Editing a minibinder against an RRP4-like exosome component

The starting design was a 63-residue minibinder that laid its strands and loops against the target, exosome complex component RRP4-like from Euteleostomi. The structures and binding effects described here were inferred by computation, and none was observed experimentally.

Target sequence: MGSIPADCTKSGTMQCKLCQGVLVVVSPSLVKRQKSHFHNLPCGASIILGNNGYVWLYPTPDQQDEEAGGCHFTSLEPVSRSDREVISRLRNCLLALAAHMVLLYDTSVIYCYESSLSHQIKDILKPEVMEEIALETRLRLVQQ

Starting design: QNYYGYPHIILVKMGKNKYKIGISSPYKPGTRFVDVSKKQAKRIIKKQKKKNKKVFVIKIIAN

This is the structural model for those sequences.
């Protein structure tokens, strides 16, 4: 078990003030080999898909992008509720995809995230919902 | 293993002597990465462990 519980991303600031990202551990065989392992997702979060099955989810840094190495620590703000909700939803989507043997890469992750939006974050972990959003993702991947 | 409440280091292997290292902190949102050599990564990890005895290192393979 290498992931932070979803309640860290939904509850008040006390439970989430130390949550700067989430580790999800999956079978390495489920991670699609790509040229880039770092992805800024359109939902406002970023993901690192490790070939060793370690997946790191984190809020996308400000526009001072990673290349500049910007160390702008002038704000001591807690992770926003919206960022926490996006991360928690993505974490649950990764678990759904992994449970149903769907290869993990930027496209499958965002498709599953989009399919999950009709469900409450906590409900995504229900087996019938996991199966539903994984199937919808697989169908979209075939149609692209 | 209590990495929910502690800072942790994200070490990403990009190649032979190419790493990206990020330090997750309770006082800074998100994780920001800096390109480093293997030697620099070891130095940074040692320094962080000296500061905080319960620092965890998460290694991700991205090559």

The binder's H8, I10, V12, M14, F33 and I60 covered a hydrophobic patch formed by the target's F38, I48, W56 and Y58. Its loop from S25 to F33 reached target Q20, P61, F73 and L76, while the backbone of its last strand hydrogen-bonded to target N51 and N52. This design served as the first lead. Every edit below is in the binder.

1. The first mutant combined Y27->Q, F33->Y and I60->L. Y27 had rested on target L76, F33 on F38, I48 and Y58, and I60 on I48. It came out behind in the prediction. Y33 kept the same partners and L60 reached further, to W56 and its neighbours, but Q27 found no lasting contact. The binder shifted and T31 lost its hydrogen bond to target W56, which may have outweighed the added packing.

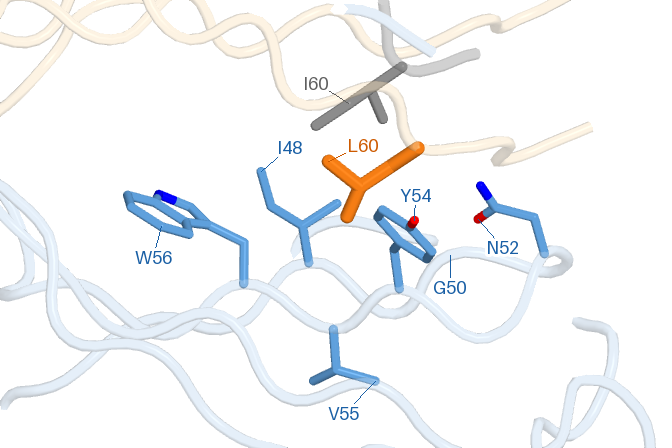
I60->L near target I48, Y54 and W56, with the old side chain gray, the new one orange and target residues blue. Here and below, any dashes link polar atoms that lie close in one sampled model; the description keeps to bonds found in a majority of the models.

2. H8->K and Y27->F replaced residues lying against target W56 and L76, respectively. The prediction put this mutant far ahead, and it became the current lead. The binder moved, with K8 still on W56, where lysine's long hydrocarbon stem could lie along the ring. F27 only grazed target M14 and E77. These contacts did not explain so large a gain or show which edit supplied it.

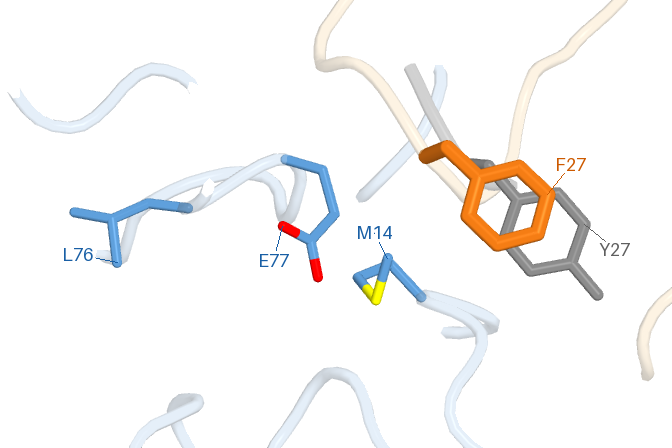
Y27->F beside target M14, L76 and E77.

3. M14->P and F27->S altered a strand residue resting on target F38 and the ring grazing target M14 and E77. This pair came out far behind in the prediction. In a shifted pose, P14 met target H37 instead, and S27 held nothing steadily. Proline suits strands poorly and serine offers little hydrophobic surface, so either could have been costly.

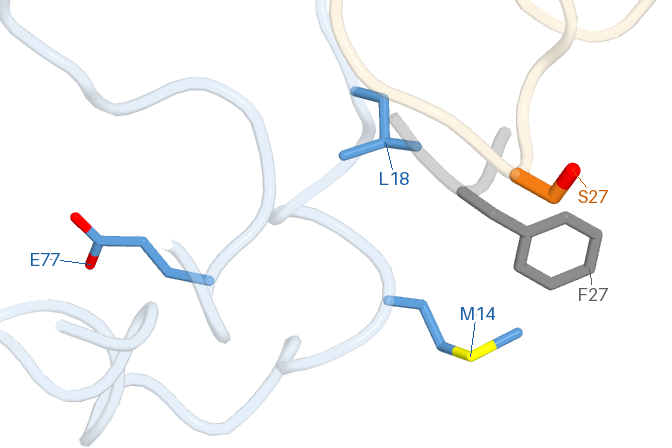
F27->S near target M14, L18 and E77.

4. Next came K28->R, A62->R and N63->D. K28 had brushed target Q20, while A62 and N63 made backbone hydrogen bonds to H37 and N51. The mutant fell far behind in the prediction. R28 formed a salt bridge with target D65, but R62 sat near the similarly charged target R33 and D63 came free. Binder I61 also lost its backbone pairing with N51, suggesting that the tail had been dislodged.

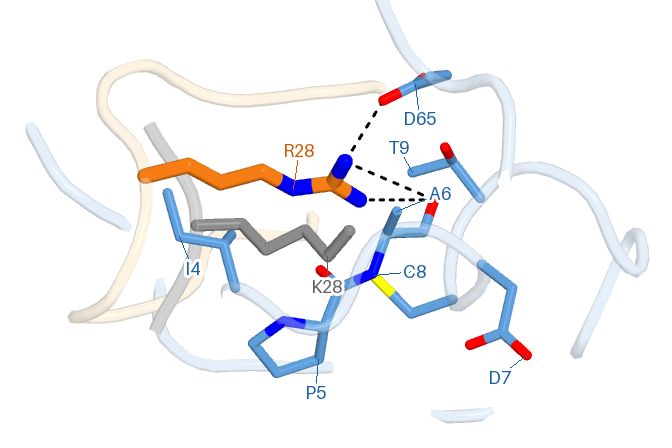
K28->R near target D7 and D65, with the old binder laid onto the new pose.

5. G5->L enlarged a loop residue that skimmed target Q15, and I10->Q replaced a side chain pressed against W56. In the prediction, the result was far behind the current lead. No reliable placement emerged. A polar amide may have suited the tryptophan surface poorly, or the loop may have needed glycine's flexibility.

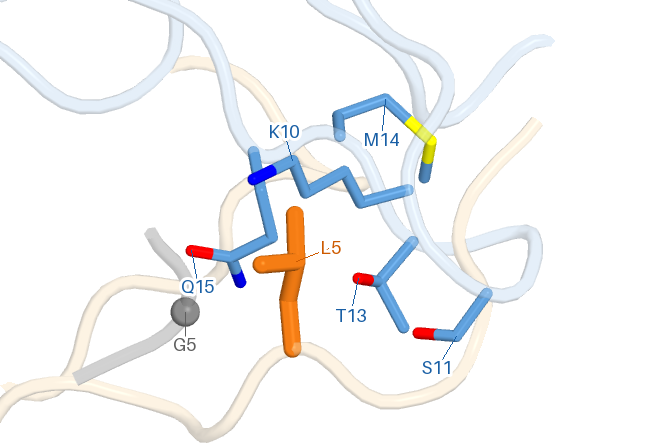
G5->L near target T13, M14 and Q15, with the mutant laid onto the earlier pose.

6. Y3->F, P26->Q and R32->L changed residues that lay on target K17, lightly touched M14 and Q20, and rested on P61, respectively. They came out far behind in the prediction. L32 stayed on P61 and Q26 paired its backbone with target V79, but F3 left K17 as the binder shifted. Removing proline's constraint may have let the loop rearrange unfavorably.

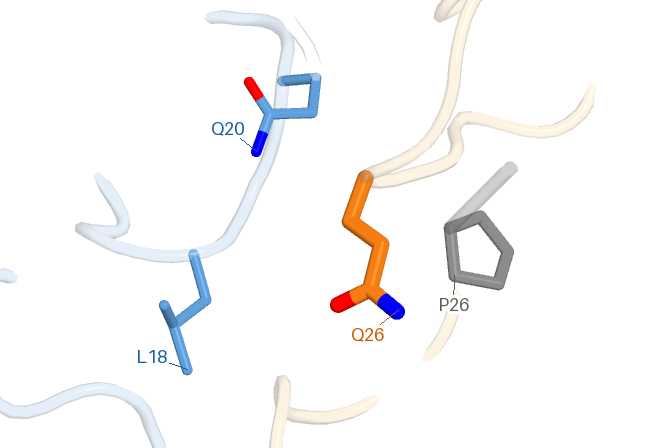
P26->Q near target L18 and Q20, with the old binder laid onto the new pose.

7. This mutant carried Y3->L, R32->Q and A62->E, at positions contacting target K17, P61 and H37, respectively. The prediction left it far behind, with no dependable bound arrangement. Three separate contact sites had changed together, so the cause remained unclear.

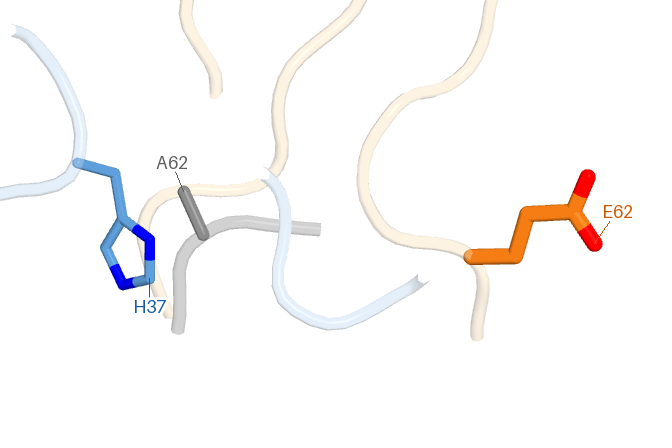
A62->E beside target H37, with the mutant laid onto the earlier pose.

8. S25->V, K28->Q and R32->F all fell in one loop, where S25 and K28 skimmed target Q20 and R32 leaned on P61. The combination ended far behind in the prediction. Its position on the target was uncertain. The edits removed two positive charges and added hydrophobic bulk, perhaps unsuitable near the target's acidic D62, D65 and E66.

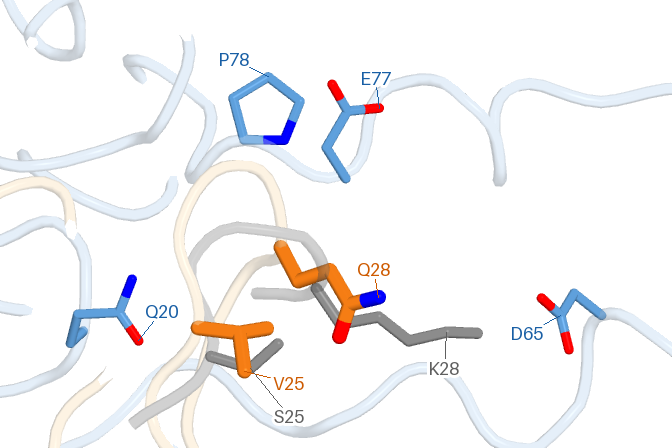
K28->Q and S25->V near target Q20, D65 and E77, with the mutant laid onto the earlier pose.

9. Y4->E, R43->K and K59->E were tried together. Y4 had brushed target Q15, the helix residue R43 had no regular partner, and K59 bonded through its backbone to N52. This mutant came out ahead in the prediction and became the current lead. E59 kept that bond, K43 stayed free, and the shifted binder gained a backbone hydrogen bond from S24 to target Q20. E4 lightly touched target K17 and Q20, so charge attraction may have helped.

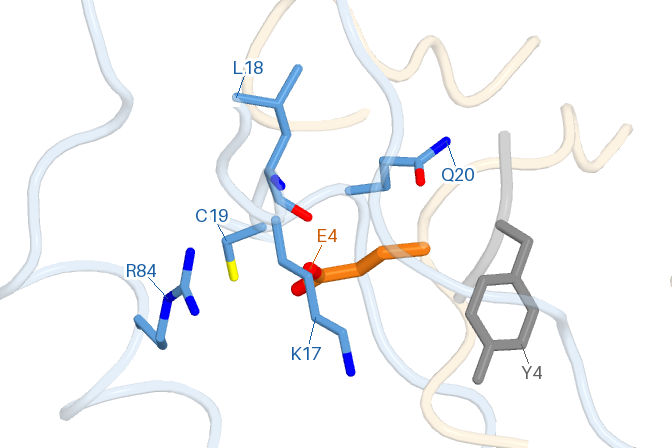
Y4->E near target K17, Q20 and R84, with the old binder laid onto the new pose.

10. Y3->I, I10->L and I60->E replaced a residue grazing target Q20 and G21 and two isoleucines seated on W56 and I48, respectively. The prediction placed the mutant far behind. L10 remained on W56 and I3 paired its backbone with target L23, but E60 turned to H37, F38 and N51. Binder V12 lost I48 and K8 lost W56. A charge at the hydrophobic patch plausibly displaced the binder.

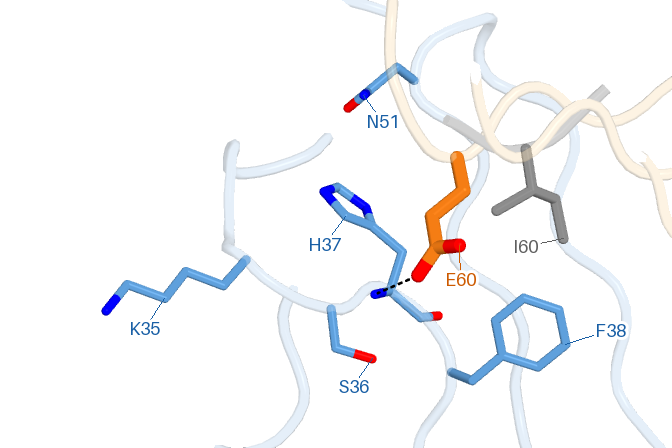
I60->E near target H37, F38 and N51, with the old binder laid onto the new pose.

11. P7->L, K53->E and F56->Y changed three residues with no persistent target contact. Together they came out ahead in the prediction, giving a new current lead. Of the three, only Y56 reached the target, brushing L23. The pose adjusted so that E4 formed a salt bridge with target K17, K8 hydrogen-bonded to Q20 and P26 settled on Q15, although S24 gave up a hydrogen bond to Q20. The benefit was probably indirect, perhaps from freeing the first strand of its proline.

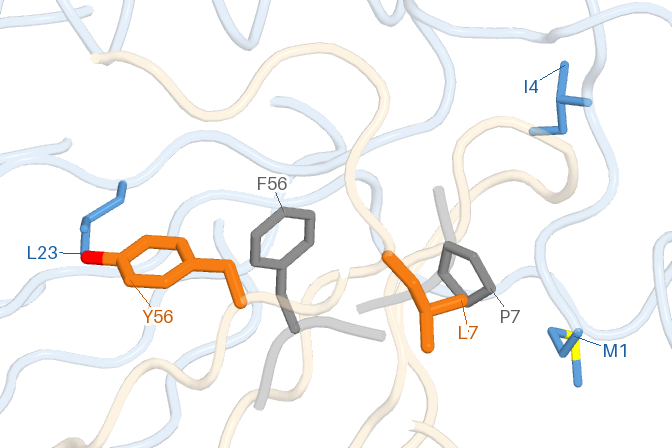
F56->Y and P7->L near target M1, I4 and L23.

12. The next edits were M14->E, T31->L and R32->D. M14 had covered target F38, T31 had hydrogen-bonded to W56 while touching Y58, and R32 had rested on P61. Far behind was where the prediction put this mutant, which lacked a trustworthy pose. Leucine could not replace threonine's hydroxyl, and the new acids would probably have faced an aromatic ring and an already acidic loop.

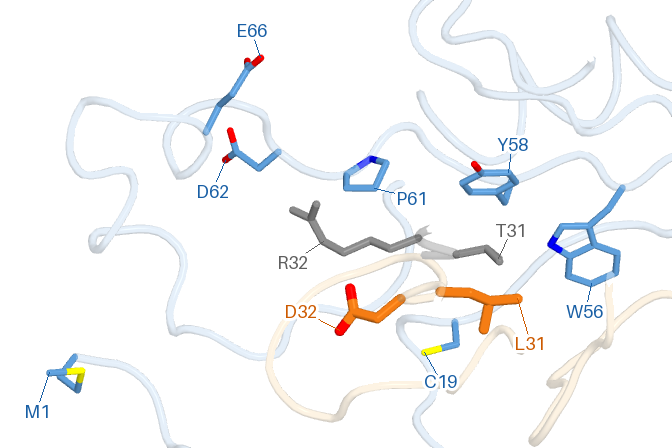
T31->L and R32->D near target W56, Y58, P61 and D62.

13. E4->W, K8->V and A62->M followed. E4 had paired with target K17, K8 had engaged Q20 and W56, and A62 had held H37. The mutant came out far behind in the prediction. M62 spread onto target F38 and G50, and V8 stayed on W56, but the salt bridge and K8's hydrogen bond vanished. Binder P26 also left target Q15 and C16. Extra hydrophobic surface apparently could not make up for these losses.

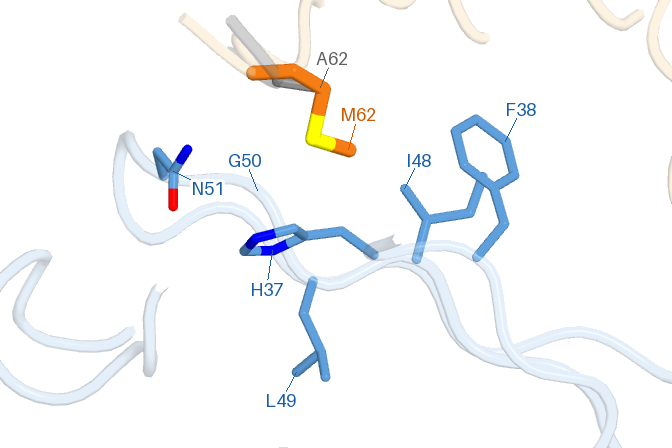
A62->M near target H37, F38, G50 and N51.

14. T31->A and R32->A trimmed side chains contacting target W56, Y58 and P61, while E59->Q neutralized a residue backbone-bonded to N52. The prediction had this mutant far behind the current lead. Q59 kept its bond, but A31 merely skimmed P61 and A32 lost steady contact. The distant E4 salt bridge also broke, suggesting that the loop had helped position the whole binder.

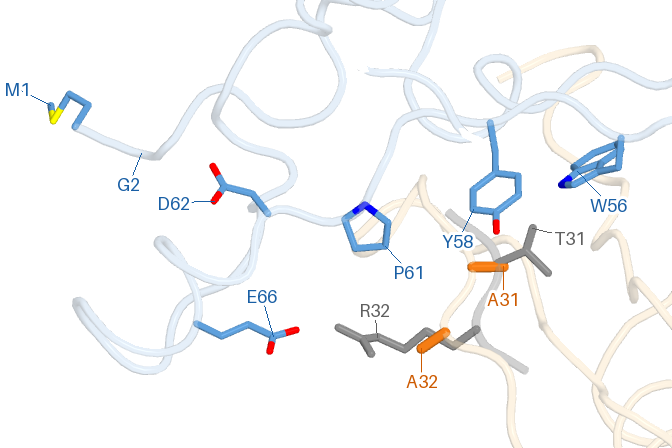
T31->A and R32->A near target W56, Y58 and P61.

15. K8->F, S24->T and T31->L replaced three residues around target W56, of which K8 and S24 also hydrogen-bonded to Q20. They finished far behind in the prediction, without a credible placement. Crowding around the tryptophan and the loss of polar side chains at binder positions 8 and 31 were both plausible causes.

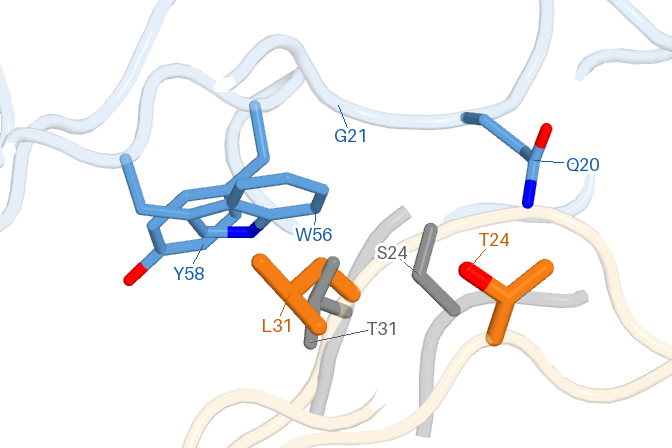
T31->L and S24->T near target Q20, W56 and Y58, with the mutant laid onto the earlier pose.

16. I10->Y and I58->V resized two strand residues that met target W56, with I58 also covering L23 and Y54. This mutant came out far behind in the prediction. Where it would sit was unresolved. Tyrosine may have fitted poorly in isoleucine's space, while valine may have left a gap.

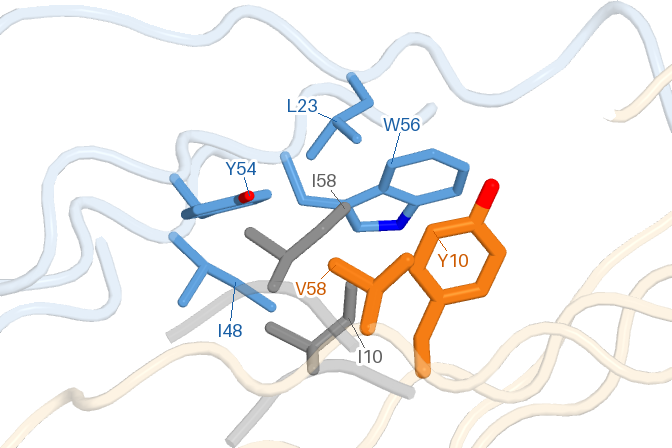
I58->V and I10->Y near target L23, Y54 and W56.

17. P26->I, P29->S and I61->D were combined. P26 had touched target Q15 and Q20 and paired its backbone with C16, P29 had rested on C19, and I61 had bonded to N51 and N52. The prediction set the mutant far behind, in a different pose. I26 lost contact, S29 grazed target Q20, P61 and D83, and D61 only brushed N51. A looser loop and a weakened strand anchor may both have contributed.

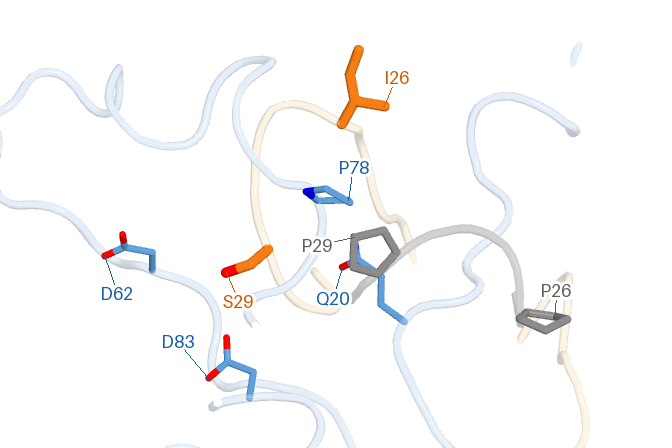
P26->I and P29->S near target Q20, D62 and D83, with the old binder laid onto the new pose.

18. E4->D, S25->M and R32->K changed the salt-bridge partner of target K17, a residue skimming Q20 and the side chain on P61. This mutant came out behind in the prediction. M25 and K32 kept their predecessors' contacts and K8 added packing on Q20, but D4 lost K17 and P26 slipped from Q15, C16 and Q20. Aspartate may have been too short to keep the salt bridge.

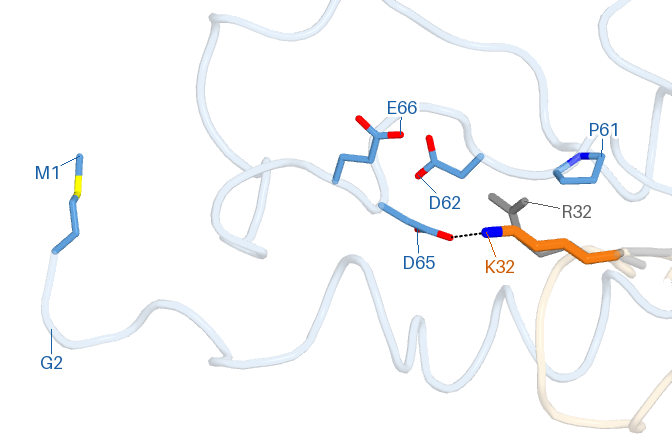
R32->K near target P61, D62, D65 and E66.

The best design was mutant 11, carrying Y4->E, P7->L, H8->K, Y27->F, R43->K, K53->E, F56->Y and K59->E. It came out far ahead of the start in the prediction, with a confidently modelled interface.

Final design: QNYEGYLKIILVKMGKNKYKIGISSPFKPGTRFVDVSKKQAKKIIKKQKKKNEKVYVIEIIAN

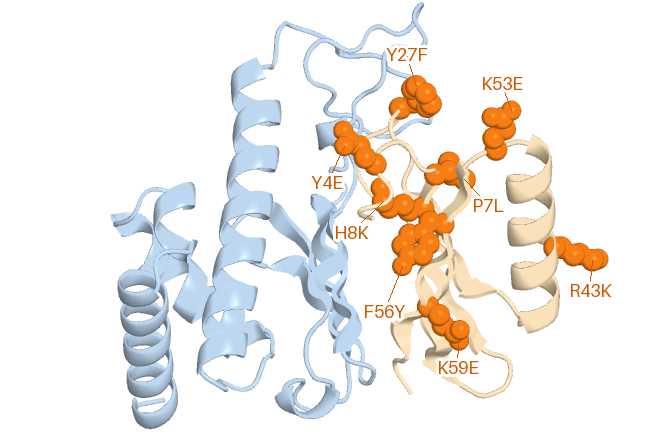
The final complex, with the target pale blue, the binder pale orange and side chains that differ from the start as orange spheres.

The predictions favored a closely fitted hydrophobic centre: binder I10 and I58 on target W56, and V12, M14, F33 and I60 over F38 and I48. Around it they favored polar side chains with the right reach, namely E4 for target K17, K8 for Q20 and T31 for W56. They also favored keeping the binder's loop intact, with prolines at 26 and 29, phenylalanine at 27 against target residues 13 to 15, and arginine at 32 on P61. Backbone hydrogen bonds from binder residues 59 and 61 to 63 held the far edge at target R33, H37, N51 and N52, with a small alanine at 62.

The predictions disfavored mutants that put charges on the hydrophobic patch, replaced I10, T31 or R32, removed the loop prolines or enlarged A62. Because edits always came in groups, these preferences were inferred from combinations, and none established the effect of a single residue.